The target is a nonstructural protein from a Microviridae species, a member of a family of small bacteriophages with single-stranded DNA genomes. The sequence used here may represent just one domain of the protein.

Target sequence: MKYNMFSIYDEKAKAYLPPFILPETGMAIRTFSDCINSRDHQFSKHPQDYTLFKIANFNDDNGHIDQEHQPIGNGIEYKNPEQEQYDEPQT

The binder is a nanobody of 113 residues, which starts as: EVQLVESGGGVVQPGGSLRLSCVASRIIVSSTAMAWYRQTPGNQRDWLATILQIGRLFYADSVKGRFTVSRDNAKNTVYLQMNSLRPEDTALYYCRDAHNEYWGQGTLVTVSS

Here is the predicted structure of the unmutated complex.
Amino acid sequence: MKYNMFSIYDEKAKAYLPPFILPETGMAIRTFSDCINSRDHQFSKHPQDYTLFKIANFNDDNGHIDQEHQPIGNGIEYKNPEQEQYDEPQT
Amino acid sequence: EVQLVESGGGVVQPGGSLRLSCVASRIIVSSTAMAWYRQTPGNQRDWLATILQIGRLFYADSVKGRFTVSRDNAKNTVYLQMNSLRPEDTALYYCRDAHNEYWGQGTLVTVSS
Repeated sequence: MKYNMFSIYDEKAKAYLPPFILPETGMAIRTFSDCINSRDHQFSKHPQDYTLFKIANFNDDNGHIDQEHQPIGNGIEYKNPEQEQYDEPQT
Repeated sequence: EVQLVESGGGVVQPGGSLRLSCVASRIIVSSTAMAWYRQTPGNQRDWLATILQIGRLFYADSVKGRFTVSRDNAKNTVYLQMNSLRPEDTALYYCRDAHNEYWGQGTLVTVSS
């Protein structure tokens, strides 16, 4: 099975954050989007500063890593201007 | 089903220019991240450039300043303008829909000295 490795580029820090692994790019997009729209998450405060990248493929059959460097989306693409009103748990 | 069709490849002298086109069907190029890659025999595909859904541009260091990616939403087409071409730019060039992980069939660029 091949897994995708992702990272978030922080443009202000000029650095990639620690990587994470998910089976599909769609799952990484959802996870990143959730962080962008989450109250008090650092990504939500300046979403334009964060870009999701696919940085490698990992094959769990043989342990090989194939390097990649594919920008996927910027945080502003996922920020709903009214998201804090709709996405936050209201209990 | 998604199709990506590259065109515009050919033979060019060093220092020359080419413009590649990628026409998409069954996806909207402005609703995803579109990218260009290239591949030489025996090697994996190398990322070159990406245009994000919001129009933001990214380039590999090896092509920055020489290659420009652009998008024409009315034609559902992505372009790669390649200037100052070098023999090492000889490769099969691919267009990719990065969100949905689709590839085109490729267009060959040969830079002969």

The site centres on a strand of the target running from Gln70 to Asn74. Around it lie Glu11 and Glu68 in loops, Thr51, Phe53 and Lys54 in strand structure, and Thr25, Ile29, Glu77 and Tyr78 in helices. Residues are numbered sequentially along each chain, without an antibody numbering scheme. Nothing here is measured in a lab: all structures and effects on binding are computed.

## Round 1: Thr50Pro

Against the target, the Thr50Pro form is predicted to perform far worse than the running best, which is the starting design. Thr50, in the binder's CDR2, hydrogen-bonds to the target's Gln70 and rests against Pro71. With proline, the model finds no reliable placement for the binder. Proline lacks a hydroxyl and constrains the backbone, and either could matter. Thr50 stays.

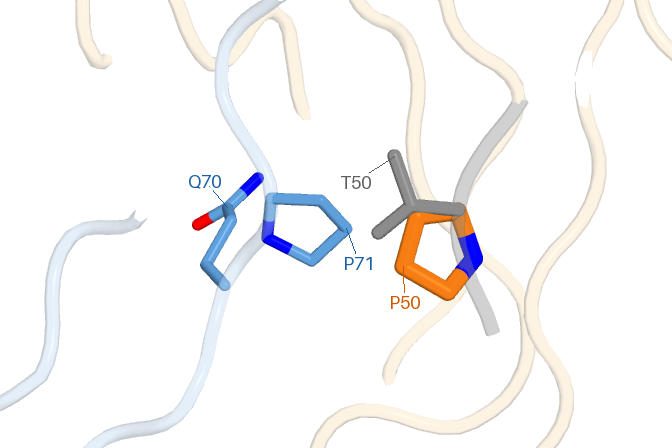
Thr50Pro beside the target's Gln70 and Pro71, with the old side chain in gray, the new one in orange and target residues in blue. Each close-up shows one of several predicted models, with close polar atoms joined by dashes; the text follows the consensus of the predictions, so the two can differ.

## Round 2: Gln53Arg and Phe58Tyr

Introduce Gln53Arg and Phe58Tyr, both in CDR2, and what you get is a predicted improvement in binding. Gln53 simply lies against the target's Glu77, whereas arginine adds a salt bridge and a hydrogen bond to that residue's backbone. Tyr58 preserves phenylalanine's contact with the target's Phe53 and Pro71, while its hydroxyl bonds to Glu11 and Thr51.

Elsewhere on the binder, Arg96 gains a hydrogen bond to Gln70 and Glu101 a salt bridge to Lys54, though Tyr37 slips off Gln70. Both substitutions make chemical sense, but their contributions cannot be separated. They enter the running best together.

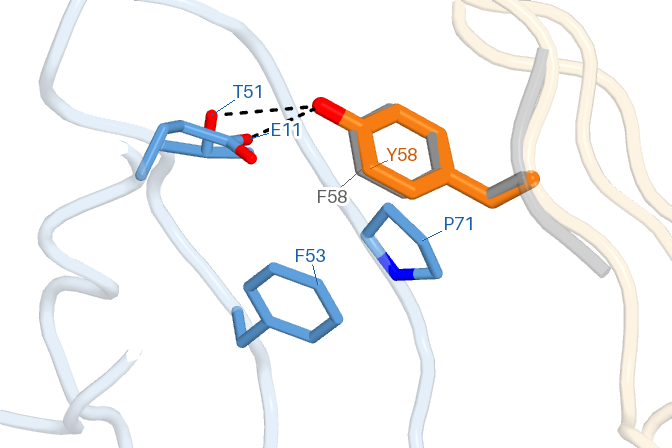
Phe58Tyr with the target's Glu11, Thr51, Phe53 and Pro71.

## Round 3: Ile54Asn and Arg96Asn

Our model suggests that Ile54Asn with Arg96Asn hinders recognition of the target. In CDR2, Ile54 touches the target's Asn74, Ile76 and Glu77, and asparagine retains only Glu77. In CDR3, Asn96 still hydrogen-bonds to Gln70 but gives up arginine's salt bridge to Glu68. Relief from the nearby positive charge of the target's Lys54 and a new bond from the binder's Trp47 to Gln70 apparently fail to compensate. Either substitution could be responsible, and neither is kept.

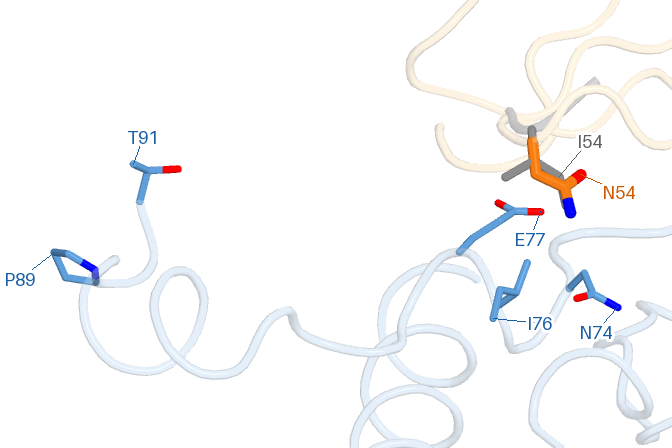
Ile54Asn near the target's Asn74, Ile76 and Glu77.

## Round 4: His99Tyr

His99Tyr on the binder leaves predicted binding flat against the running best. This CDR3 histidine sits against the target's Ile29 and Ile72 and hydrogen-bonds to the Ile72 backbone. Tyrosine covers the same isoleucines but bonds to Glu77 and Tyr78 instead. It looks like an even trade, and His99 remains.

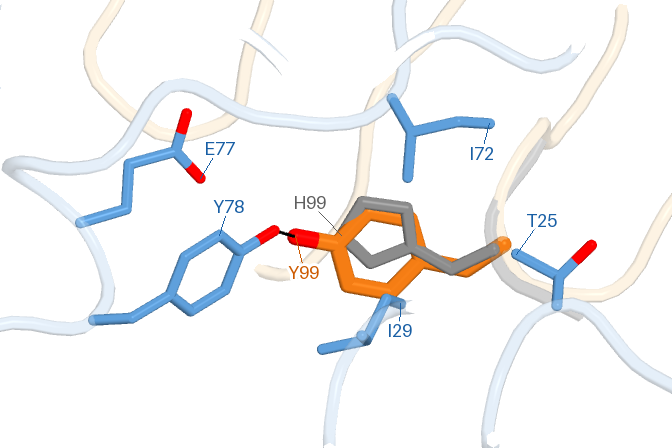
His99Tyr among the target's Ile29, Ile72, Glu77 and Tyr78.

## Round 5: His99Gly

The computed ranking places His99Gly below the running best. Without a side chain, the position only grazes the target's Thr25 and Ile29, losing its hold on Ile72. The binder's Arg96 also loses its bond to Gln70. Leaving the hydrophobic patch uncovered is a plausible cost, as is glycine's extra flexibility. The substitution is dropped.

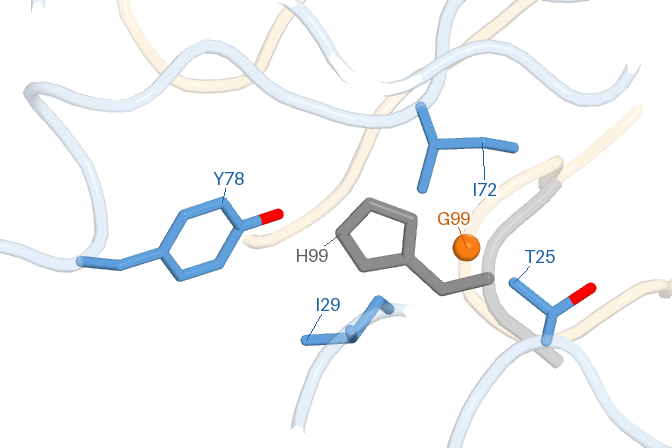
His99Gly with the target's Thr25, Ile29, Ile72 and Tyr78.

## Round 6: Thr50Met

The Thr50Met form is predicted to perform far worse than the running best. As with proline, no dependable pose emerges, so there are no new contacts to inspect. Methionine is longer than threonine and has no hydroxyl to offer the target's Gln70, the likely loss that it shares with proline. Thr50 is retained.

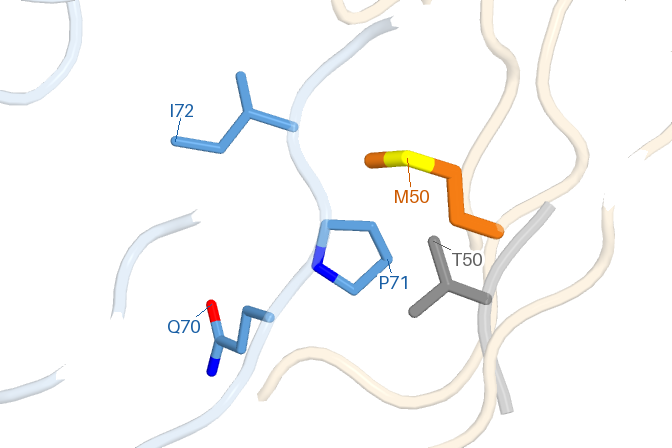
Thr50Met next to the target's Gln70, Pro71 and Ile72.

## Round 7: Ile54Ser

Introduce Ile54Ser and the model predicts an improvement in binding. Serine gives up isoleucine's contact with the target's Asn74 and Ile76, but stays against Glu77 and now hydrogen-bonds to it. A small hydroxyl group is a natural partner for a carboxylate, and the new bond seems to outweigh the lost surface. Ser54 joins the running best.

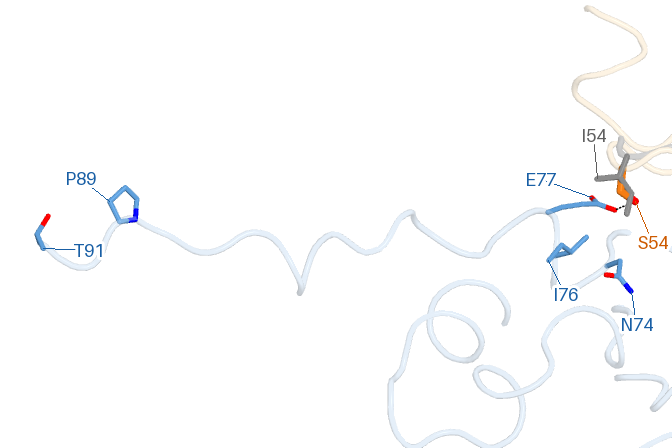
Ile54Ser alongside the target's Asn74, Ile76 and Glu77.

## Round 8: Thr50Val

Our model suggests that Thr50Val severely hinders recognition of the target. Valine has nearly the shape of threonine, with a methyl in place of the hydroxyl. It still meets the target's Pro71 but cannot bond to Gln70. Although the binder's Tyr37 gains a bond to Glu68, its Ala33 leaves Ile72, Tyr58 leaves Phe53 and Glu101 loses Lys54.

Such a close mimic is good evidence that the hydroxyl itself matters, perhaps by setting the alignment of the wider interface. Valine is rejected.

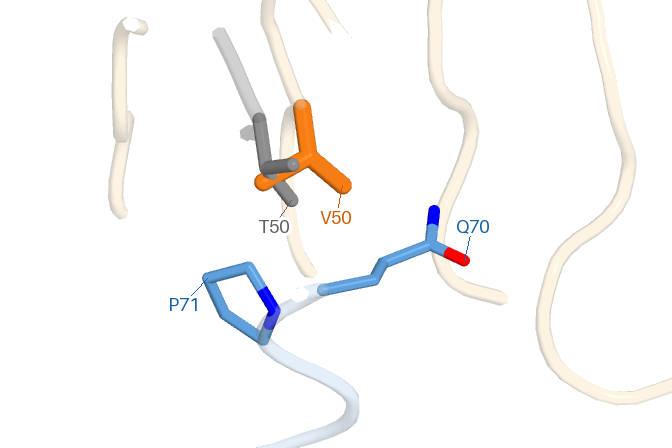
Thr50Val facing the target's Gln70 and Pro71.

## Round 9: Ala98Ser

With Ala98Ser on the binder, predicted binding is down relative to the running best. Ala98, in CDR3, nestles against the target's Gln70. Serine keeps that contact and adds a hydrogen bond, but the bond from the binder's Thr50 to Gln70 disappears. The new hydroxyl may be competing with a more valuable partner, so an added bond need not be a net gain. Ala98 stays.

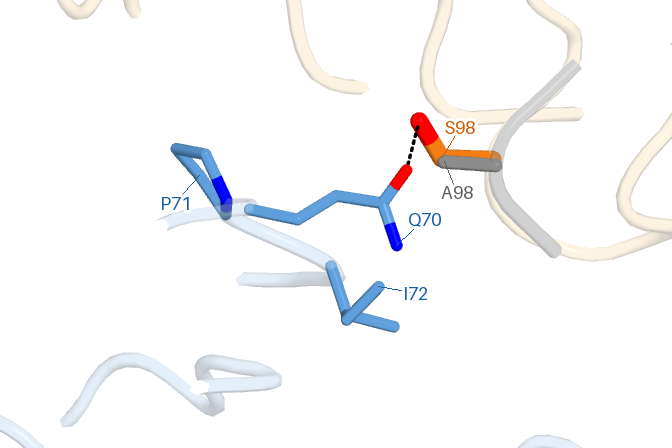
Ala98Ser by the target's Gln70, Pro71 and Ile72.

## Round 10: Arg53Val and Ser54Thr

The model places Arg53Val with Ser54Thr below the running best. Both new residues touch the target's Glu77, but the salt bridge and hydrogen bonds to it are gone, even though threonine still carries a hydroxyl. The binder's Arg56 picks up a salt bridge to Glu11. Losing the polar grip on Glu77 probably outweighs that gain, though the blame cannot be divided. The pair is discarded.

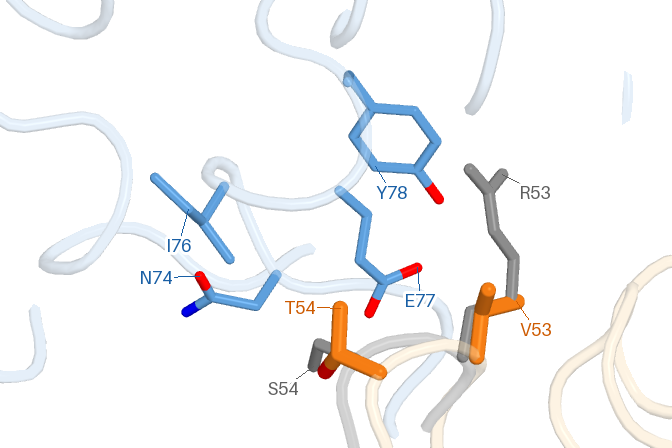
Arg53Val and Ser54Thr with the target's Asn74, Ile76, Glu77 and Tyr78.

## Round 11: Tyr58Arg

Against the target, the Tyr58Arg form is expected to perform far worse than the running best. Arginine forms a salt bridge with the target's Glu11 and still reaches Phe53 and Pro71, but tyrosine's hydrogen bonds to Glu11 and Thr51 vanish. The binder also loses Arg53's salt bridge to Glu77 and a bond from Arg56 to the Gln48 backbone. A flexible, charged chain seems a poor substitute for a broad aromatic ring here. Tyr58 remains.

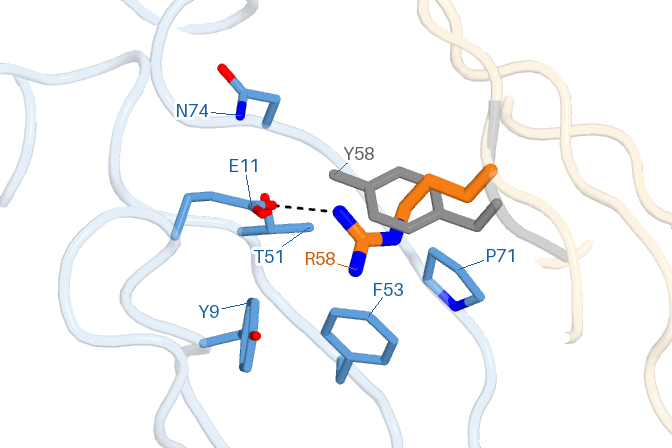
Tyr58Arg amid the target's Glu11, Thr51, Phe53 and Pro71.

## Round 12: Arg53Pro and Ser54Gly

Introduce Arg53Pro and Ser54Gly and there is no real shift in predicted binding. Proline merely brushes the target's Ile72 and Glu77, giving up arginine's polar contacts. Glycine, however, hydrogen-bonds to Glu77 through its backbone, and the binder's Leu52 comes into contact with Glu77 too. The binder's bonds to Gln48 and Thr25 are lost.

Unlike the pair in round 10, this one keeps a hydrogen bond to Glu77, which may help explain the tie. The running best is unchanged.

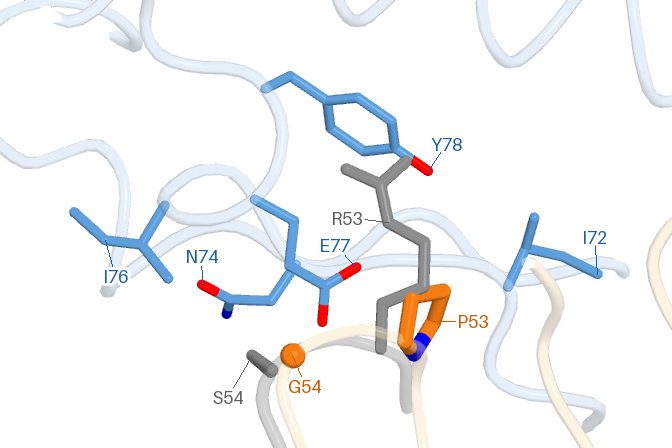
Arg53Pro and Ser54Gly near the target's Ile72, Asn74 and Glu77.

## Round 13: Arg56Thr and Tyr58His

Our model suggests that Arg56Thr with Tyr58His greatly hinders recognition of the target. Arg56, in CDR2, lies along the target's Asn74 and bonds to the Gln48 backbone, while the shorter threonine finds no stable partner. His58 keeps only Pro71, losing Glu11, Thr51 and Phe53. The binder's Leu52 also leaves Asn74, and Glu101 loses Lys54.

New bonds to the target's Glu68 and Thr25 appear to do little for this depleted CDR2 surface. Either substitution may contribute, and both are dropped.

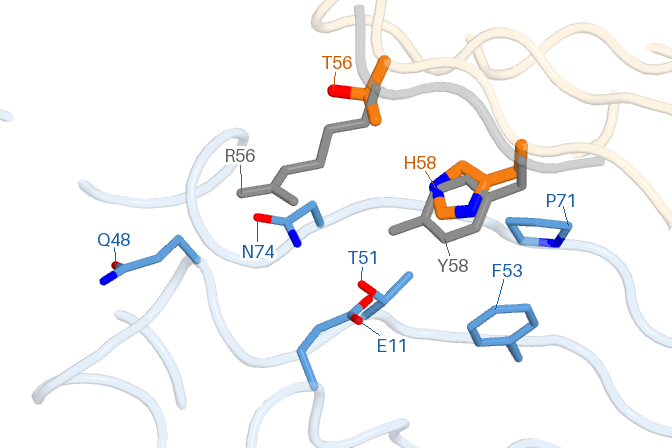
Arg56Thr and Tyr58His with the target's Glu11, Gln48, Thr51, Phe53, Pro71 and Asn74.

## Round 14: Ser54Leu and His99Thr

Ser54Leu and His99Thr on the binder leave predicted binding about flat. Leucine loses the hydrogen bond to the target's Glu77 but adds contact with Ile76. Threonine only skims Thr25, Ile29 and Ile72, without histidine's bond to the Ile72 backbone. The contacts do not readily explain why these losses cost so little. Neither substitution is carried forward.

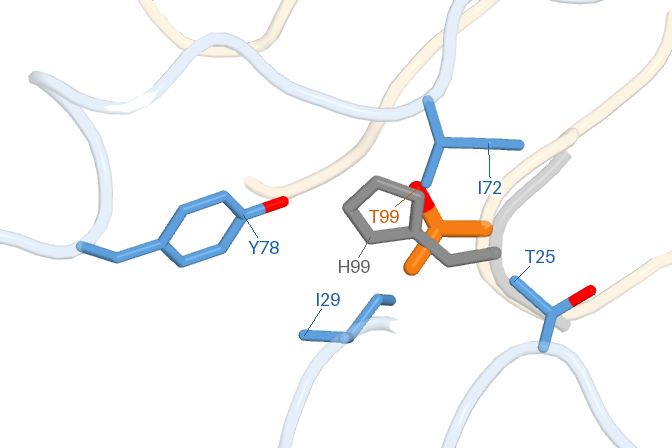
His99Thr beside the target's Thr25, Ile29, Ile72 and Tyr78.

## Round 15: His99Tyr and Glu101Asp

The computed ranking places His99Tyr with Glu101Asp above the running best. Tyr99 gives up the bond to the target's Ile72 backbone, but spreads across Ile29, Ile72 and Tyr78 and hydrogen-bonds to Tyr78. Also in CDR3, the shorter Asp101 loses glutamate's links to Thr25 and Lys54 and makes no lasting contact. The binder's Arg53 loses its salt bridge to Glu77 as well.

His99Tyr alone was neutral in round 4, before Ser54 arrived, so tyrosine cannot simply take the credit. Aspartate may let the loop settle differently, but the contacts leave the gain unexplained. Both substitutions are kept.

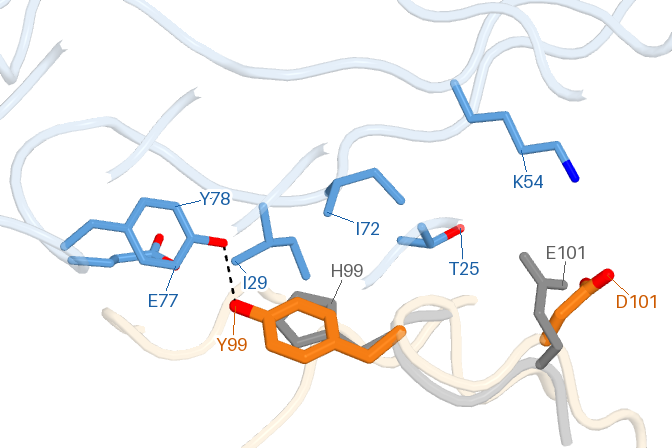
His99Tyr and Glu101Asp with the target's Thr25, Ile29, Lys54, Ile72 and Tyr78.

## Round 16: Arg53Met and Arg96Gln

The form with Arg53Met and Arg96Gln is predicted to perform worse than the running best. Methionine stays against the target's Glu77 but loses the bond to its backbone. Gln96 still bonds to Gln70 and avoids the like charge of Lys54, yet forfeits the Glu68 salt bridge. The binder's Thr50 also loses its bond to Gln70. As in round 3, a neutral residue at 96 accompanies a decline, though a second substitution again clouds the cause. Both arginines stay.

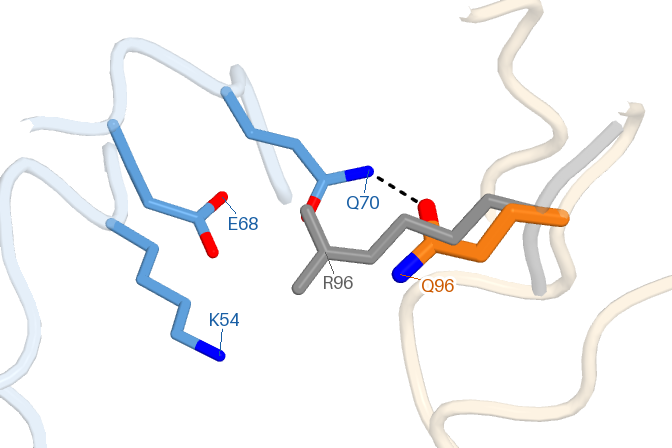
Arg96Gln among the target's Lys54, Glu68 and Gln70.

## Round 17: Tyr58Ser and Arg96His

Introduce Tyr58Ser and Arg96His and what you get is a steep decline in predicted binding. Serine is too short to bridge the target's Glu11, Thr51 and Phe53, and scarcely reaches Pro71. His96 loses the Glu68 salt bridge and only grazes Gln70. The binder's Trp47, Thr50 and Leu52 each lose a contact too, including Thr50's bond to Gln70, while Arg53 gains Tyr78 and Arg56 gains Glu11. Weakening separate parts of the interface at once probably explains the size of the drop. The pair is rejected.

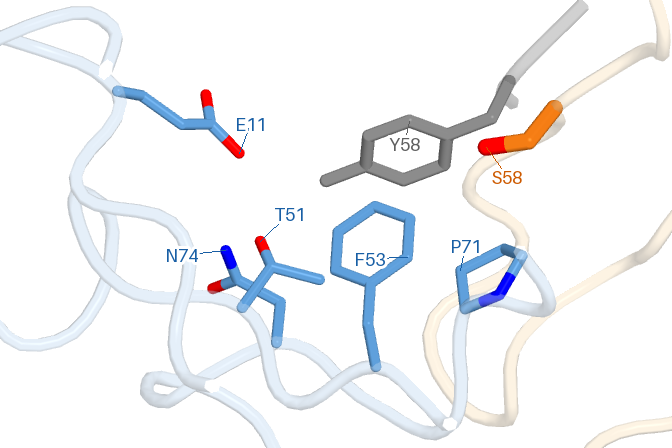
Tyr58Ser with the target's Glu11, Thr51, Phe53 and Pro71.

## The final design

The best design overall is the one from round 15, carrying Gln53Arg, Ile54Ser, Phe58Tyr, His99Tyr and Glu101Asp. It is predicted to bind far better than the start, and its interface is modelled with confidence.

Final sequence: EVQLVESGGGVVQPGGSLRLSCVASRIIVSSTAMAWYRQTPGNQRDWLATILRSGRLYYADSVKGRFTVSRDNAKNTVYLQMNSLRPEDTALYYCRDAYNDYWGQGTLVTVSS

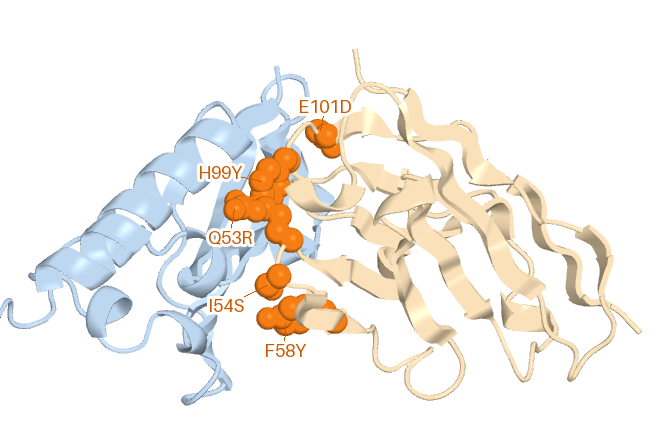
The whole final complex, with the target in pale blue, the binder in pale orange and the side chains that differ from the start as orange spheres.

## What this target wants

The predictions favor a binder that covers the target's Gln70 to Asn74 strand, with threonine at binder position 50 bonding to Gln70. The binder's Ala33, Tyr37, Trp47, Leu52 and Arg56 also line this stretch, though none is tested alone. Position 58 does best with tyrosine, its ring against the target's Phe53 and Pro71 and its hydroxyl reaching Glu11 and Thr51. Arginine at 96, paired with the target's Glu68, looks worth keeping despite nearby Lys54, although it is only ever replaced alongside another residue.

The edges appear more forgiving. The binder's Arg53 and Ser54 suit the target's Glu77 as hydrogen-bond donors, but proline and glycine do about as well together. Tyrosine at 99 covers the target's Ile29, Ile72 and Tyr78, and is favored in combination with Asp101.

The predictions argue most strongly against removing the hydroxyl at binder position 50 or the large aromatic ring at 58. They also disfavor glycine at 99, and a hydroxyl at 98 that may draw the target's Gln70 away from Thr50.